User: What surface does this 67-residue minibinder cover on its target, a GNAT family acetyltransferase?

Target: MTQLQTVPKIMKVQLHQIEQAVDFAMRVRREVFPMMNHEQIPADLMQFREHYMETAGAVFLVAVTEEGGIVGSIGTLPYDGRIQMIEGRYPDQSAAEIVKCYVDPAYRRYGIGSLLVKELERVVREMPYTMLYLHTHRFLPGAVDFWERQGFTIVTEEHNEWQIVHMEKPAEK

Starting binder: GDDDDEFSLDIDEIFSKKAFPNMKYLKLYIQAVREIKKEEGKNVDYKKANKRFRELLIEAGLIKEEQ

A model of the two together, with the target as the first chain:
């Protein structure tokens, strides 16, 4: 469905939606990251229930049409401190790491990405996080600009082949 | 168009050895994006970038052209 008659509903993923959410994320990942190997499902999607539904401070939101189709996603996990470039910046559990922010390419005209971010921020506000964190890449078309429009600021940028951009936004209370 | 501004991305998998076939793929993707940006300006159409990326992969012999 490439034309919406109503704004998709943003909701927390339900148990019966897990398979559809994983399928959606993998389909969009193949289009967004064509340079990557997609034969294996990422661990957080493989163990979706454990990571997003049974972990304190984690959430996975989906944008759902009136027909029940998922056309957008955004997730967050407690940031685990694994990234060396920002070592020590976010003490364990102080940052919500945004992951899997995807919008179905056929639905990009409807502001779904911004709606997903706004709803995630609202949900995260009720959690003990002080910061929202994510990383993206300078070479991905539109990515850094999108996050800057959402109020994120660049923490640091890696000037290597991966062109990683580390971004943050205070988790407002 | 304005609808391209709502595209959003997040990556947490780039450090996975199994997710990346090799650096040649990444370099050709960056080249494809750069070429489309030069042609179309600030709002790169990623579908065109992906098409160019496939062309570059074929030219480099990393994948085969389909019939």

Advisor: It covers several target loops and the strands beside them. The binder's opening loop and first helix lie against target V32, V99, H135 and H137, while its second and third helices cover a largely nonpolar surface including target P34, M35, F139, P141 and W162. All structures and binding changes here are computed from modelled interfaces, not measured.

User: What do the binder swaps P21V and I30M do?

Advisor: They are expected to hurt. Binder P21 grazes target M35 and N37 from a loop, and I30 in helix 2 rests on target F139. The variant has no reliable placement, so the cause is unclear, and the start remains the current lead.

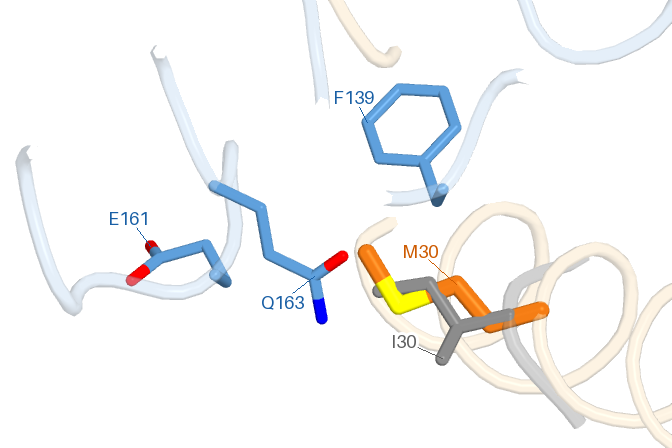
I30M near target F139, with the old side chain gray, the new one orange and target residues blue. The close-ups each come from a single predicted structure, whose polar contacts are dashed; the text follows the consensus of the predictions, so the two can differ.

User: How about L9F with F53M?

Advisor: Little change is expected. In the opening loop, position 9 trades packing on target L140 for glancing contacts. In helix 3, methionine covers target P34 and M35 as phenylalanine does, suggesting that a ring is optional there.

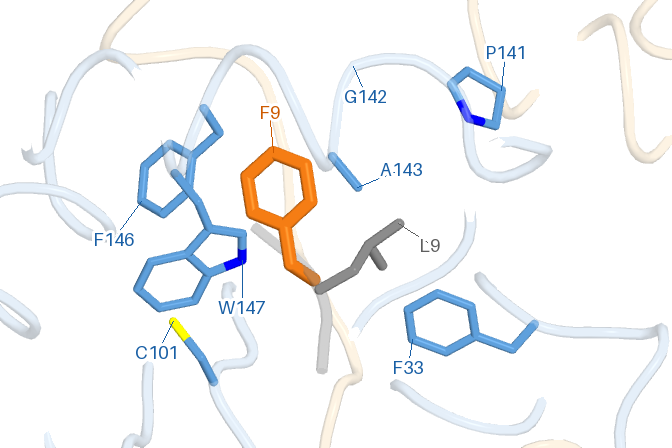
L9F among target F33, C101 and W147.

User: And I11M with A19S?

Advisor: The predicted effect is neutral. Binder residue 11, in helix 1, loses its backbone hydrogen bond to target H135, while loop residues 18 and 19 gain backbone bonds to target N37. These may offset each other.

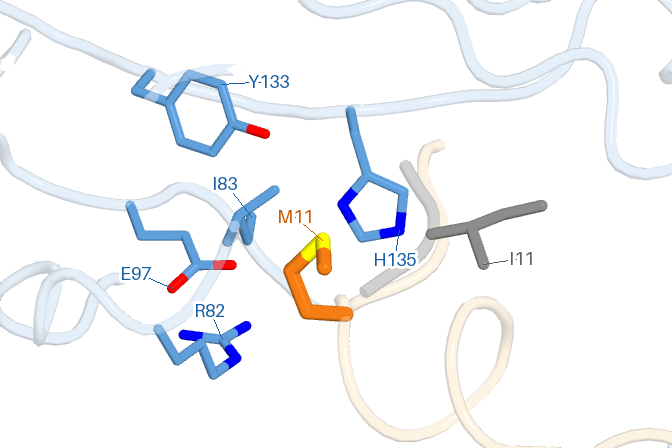
I11M near target I83 and H135, with the old binder overlaid on the new pose.

User: What about E13D and K18N?

Advisor: They should neither help nor hurt. Binder D13 keeps the contact with target M36 and adds a salt bridge to R29, and the backbone of binder N18 bonds to target N37. Why these additions bring no benefit is unclear.

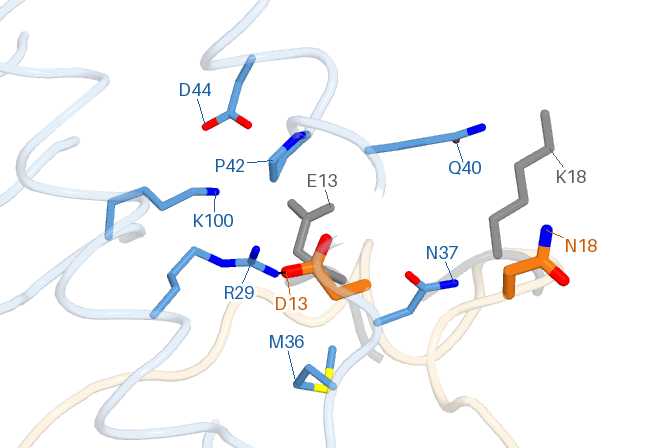
E13D and K18N with target R29, M36 and N37.

User: What happens with Y25E and V33F?

Advisor: This pair is expected to hurt badly. The original helix 2 residues lie on target M35 and P141 respectively, and the variant cannot be placed with confidence. A charge beside methionine or extra bulk against proline could be responsible.

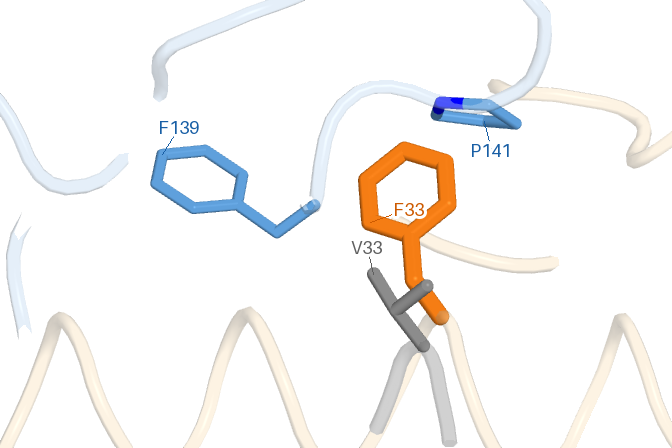
V33F beside target F139 and P141.

User: How do F7Y and F53Y fare?

Advisor: Predicted binding holds steady. Binder Y53 still covers target P34 and M35, whereas Y7 only brushes target V32, where the original phenylalanine packs. Both added hydroxyls appear tolerated.

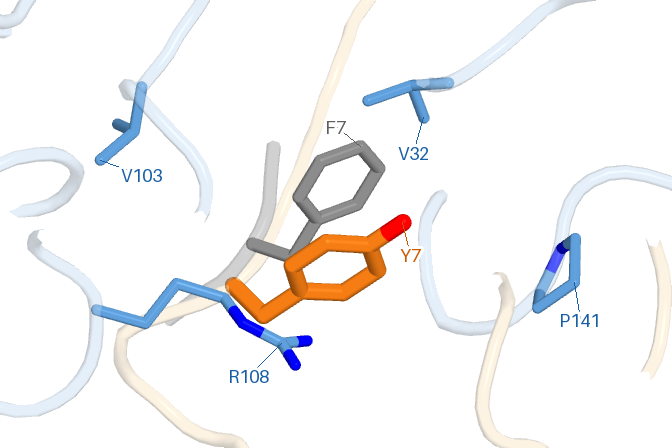
F7Y near target V32, R108 and P141.

User: What if D3Y, F7Y, I11T and Y46D come together?

Advisor: No real change is expected, although the binder sits differently. Its residue 3 gains contact with target H135 as residue 11 lets go, and residue 7 moves from target V32 to P42 and A43. Binder D46 replaces the tyrosine's packing with a salt bridge to target R108. The start is still the current lead.

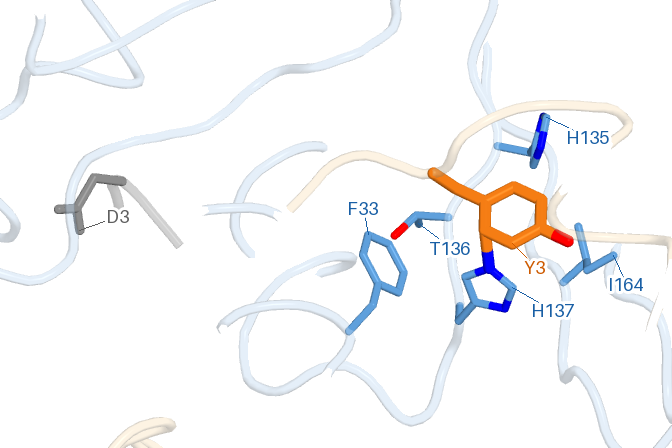
D3Y near target H135 and H137, with the old binder overlaid on the new pose.

User: And L26R with F53M?

Advisor: They are expected to hurt severely, leaving no dependable pose. Binder L26 in helix 2 nestles against target F139, E161 and W162. Since F53M is tolerated in an earlier variant, the likelier cause is charged arginine in this largely aromatic site.

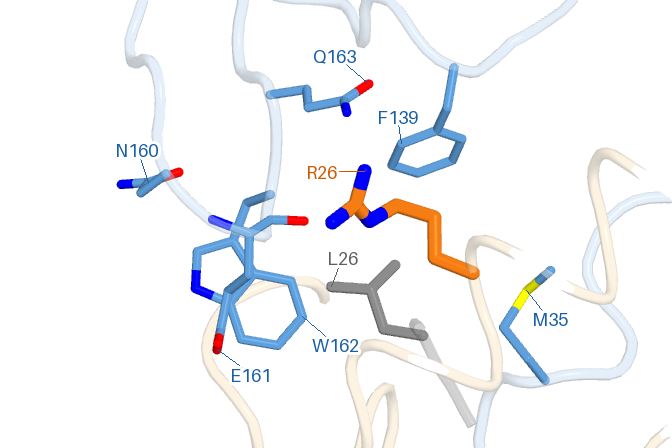
L26R among target F139, E161 and W162.

User: What do D5N and I11Y do?

Advisor: They are expected to help, and this variant becomes the current lead. Binder D5 has no steady partner, but N5 hydrogen-bonds to target R108 and the backbones of P141 and A143. Binder Y11 gives up isoleucine's backbone bond to target H135 and contact with H137, instead packing against I83, H135 and I164 and bonding to E158. The pose shifts too, so neither swap can take sole credit.

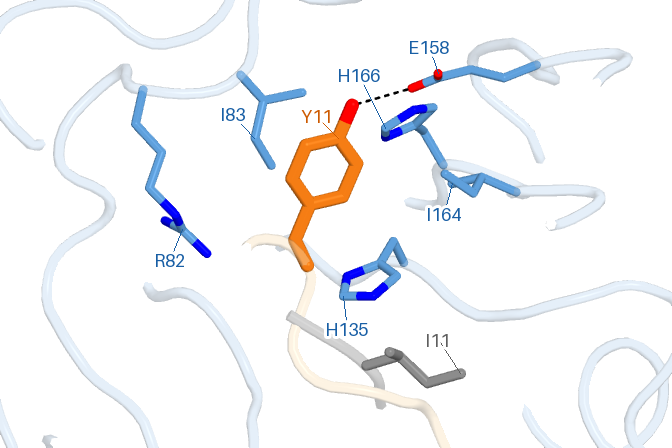
I11Y with target I83, H135, E158 and I164, the old binder overlaid on the new pose.

User: From there, what about N5M and D10G?

Advisor: The prediction is that they hurt. Binder M5 touches target R108 but lacks asparagine's hydrogen bonds, and G10 drops aspartate's salt bridges to target R29 and K100. Either loss could loosen the opening loop.

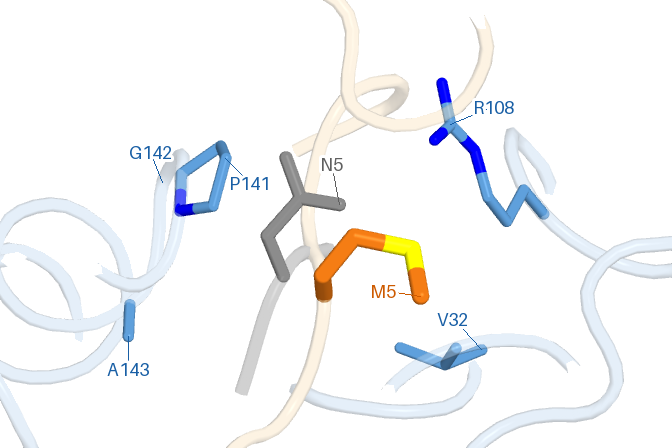
N5M beside target R108, P141 and A143.

User: How does a variant with G1E, S8L, F20W and F53L compare?

Advisor: It is expected to hurt binding a great deal. Binder E1 gains a salt bridge to target R149, and W20 adds contact with target W162. However, binder L53 loses most of the packing on target P34 and M35, and residue 8 moves from target T136 toward C101 and W147. The larger leucine may disturb its loop, where binder residues 5 to 7 all lose contacts.

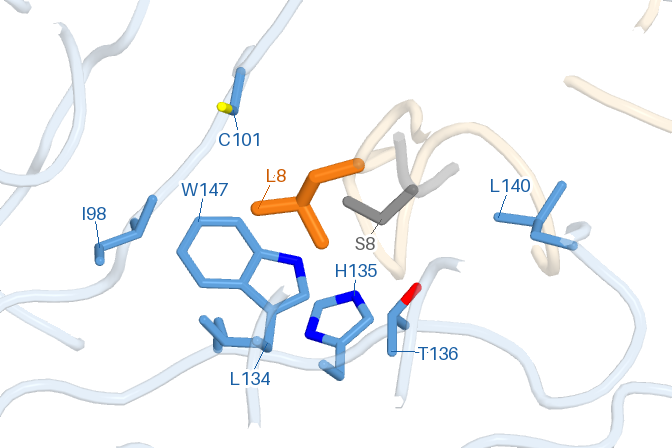
S8L among target C101, L134, T136 and W147.

User: And N5S, F7Y, D10S and A19Y?

Advisor: Together they are expected to hurt. Binder S5 loses the hydrogen bond to target R108, and S10 loses the salt bridges to target R29 and K100. That may outweigh the new bonds from binder Y7 to target V103 and R108, and the packing of Y19 on target Q40 and P42.

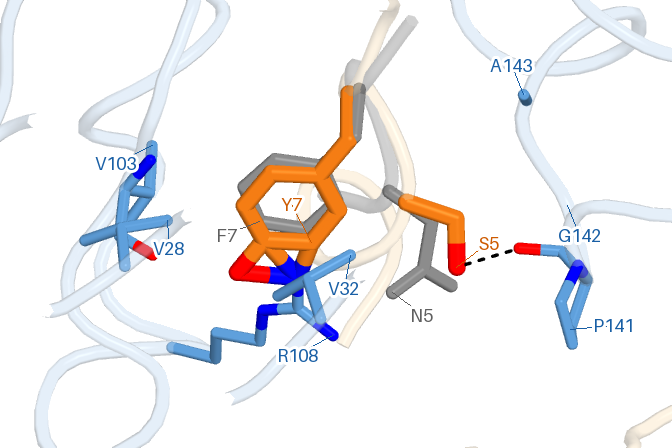
F7Y and N5S with target V32, V103, R108 and P141.

User: What about N5D with L9Q?

Advisor: These swaps should hurt predicted binding. Binder D5 forms a salt bridge with target R108 but abandons the backbone of P141 and A143. Binder Q9 bonds to target H137 while losing leucine's packing on F33 and M36, a patch that probably prefers a nonpolar partner.

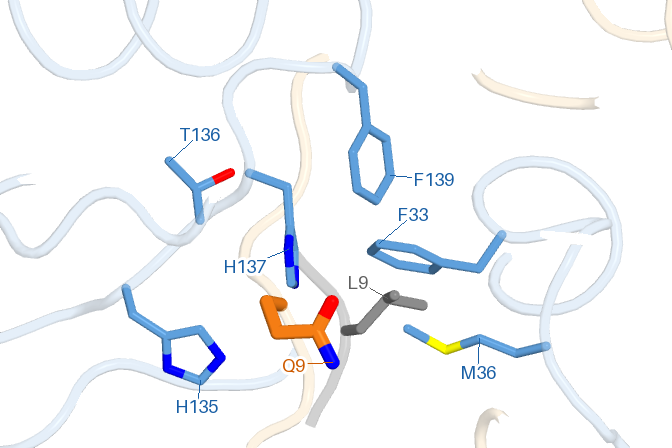
L9Q near target F33, M36 and H137.

User: How do L26F and K27M turn out?

Advisor: They are expected to hurt greatly, and no trustworthy pose emerges. Binder K27 has no steady target contact, so suspicion falls on position 26, where a rigid ring may not fit between target F139 and W162. The pair does not isolate that effect.

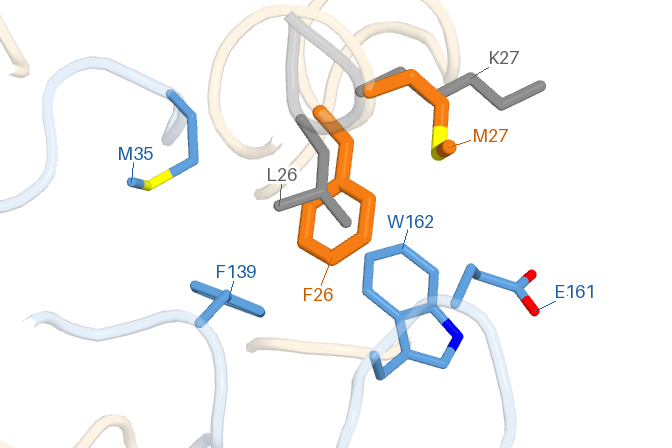
L26F and K27M near target F139, E161 and W162.

User: What happens with E6M and K37Y?

Advisor: This pair is expected to help, and both swaps join the current lead. Binder E6 sits among target C101, V103, F146 and W147, mostly nonpolar surroundings for a charge. Methionine plausibly suits them better, and also reaches target I74 and G113. In helix 2, Y37 rests on target P141, where lysine makes no steady contact, so either swap may contribute.

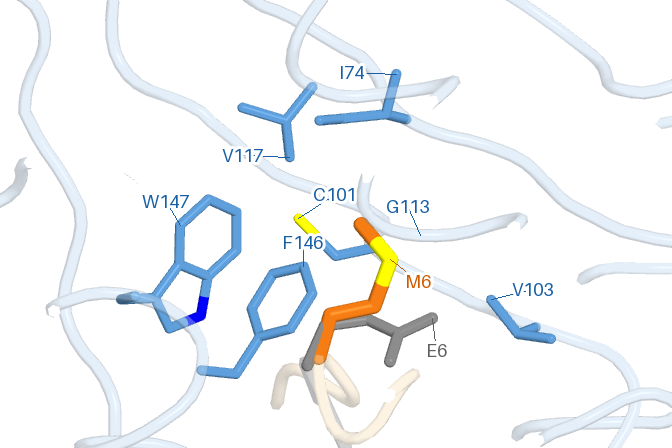
E6M among target I74, V103, F146 and W147.

User: And Y11Q with Y25F?

Advisor: Expect them to hurt substantially. Binder Q11 only skims target Y133 and H135, losing tyrosine's packing and its bond to target E158. Binder residue 25 grazes target M35 either way, which points to position 11 as the likelier cause.

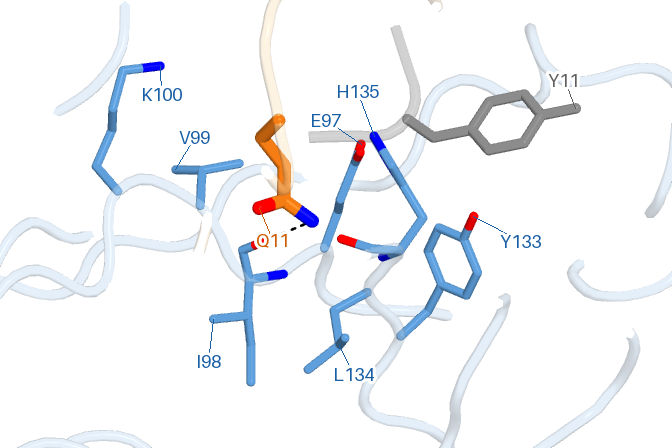
Y11Q near target Y133 and H135, with the old binder overlaid on the new pose.

User: What about F7Y, F15T, A19Y and V44I?

Advisor: The combination is expected to help and becomes the current lead. Binder Y7 keeps its nonpolar neighbours, adds target F33, and hydrogen-bonds to target V103 and T136. Binder Y19 retains the backbone bond to target N37, adding packing on Q40 and P42 and a bond to the A43 backbone. Binder T15 gives up only a faint contact, and I44 keeps valine's partners. F7Y and A19Y also occur in an earlier, poorer variant, so accompanying swaps seem to matter.

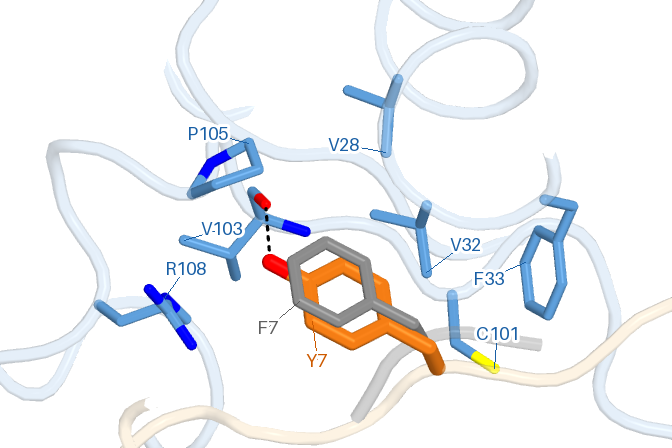
F7Y among target V28, V32, F33 and V103.

User: How do S8T and N43Y compare?

Advisor: Predicted binding is about level, so neither is kept. Binder residue 8 exchanges target H135 and T136 for C101 and Y102, and loop residue Y43 lies more fully on target R108 and R109. Losses elsewhere in the opening loop may cancel any gain.

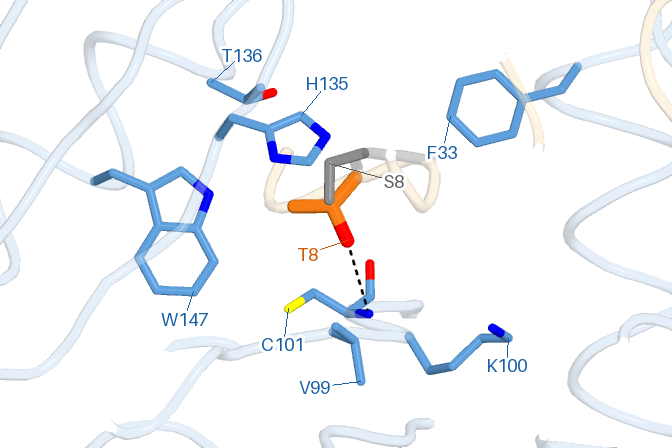
S8T near target C101, H135 and T136.

User: And L26E with Y46E?

Advisor: They are expected to hurt heavily, with no credible placement for the variant. Binder L26 packs against target M35, F139, E161 and W162, and Y46 against target E31, V32 and R108. Each swap puts an acid near a target glutamate, so repulsion may compound lost packing.

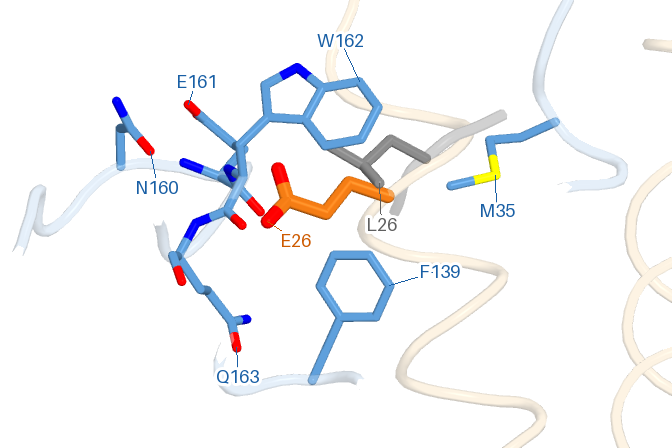
L26E near target F139, E161 and W162, with the variant overlaid on the earlier pose.

User: Which design comes out best overall?

Advisor: The one carrying D5N, E6M, F7Y, I11Y, F15T, A19Y, K37Y and V44I. It is predicted to bind far better than the start, with a confidently modelled interface.

Its sequence: GDDDNMYSLDYDEITSKKYFPNMKYLKLYIQAVREIYKEEGKNIDYKKANKRFRELLIEAGLIKEEQ

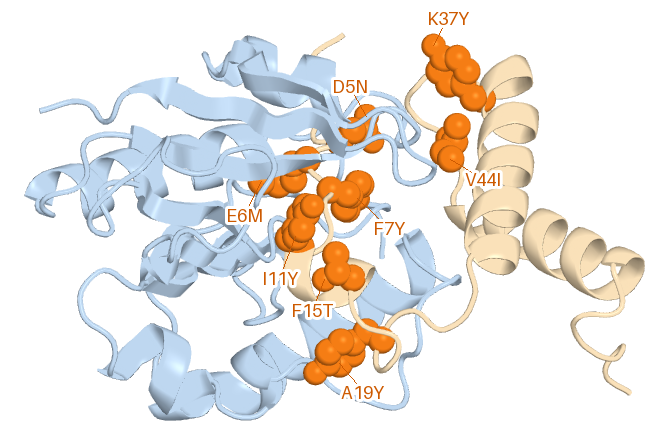
The final complex, with the target pale blue, the binder pale orange and side chains that differ from the start as orange spheres.

User: What does this target want from a binder?

Advisor: The predictions favor an opening loop that combines hydrogen bonding with nonpolar packing: asparagine at binder position 5 for target R108, methionine at 6 for target F146 and W147, tyrosine at 7 for target V32 and V103, leucine at 9 for target F33 and M36, and aspartate at 10 for target K100. They also favor tyrosines at binder positions 11, 19 and 37, against target H135, P42 and P141 respectively. Leucine at binder position 26 appears to anchor helix 2, while position 53 accepts phenylalanine, tyrosine or methionine over target P34 and M35.

They disfavor charge or a ring at binder position 26, glutamine at 11, and removing the polar contacts of 5 and 10. An acid at 25 combined with bulk at 33 also fares poorly. Because every variant changes several residues, each preference for a single position remains an inference.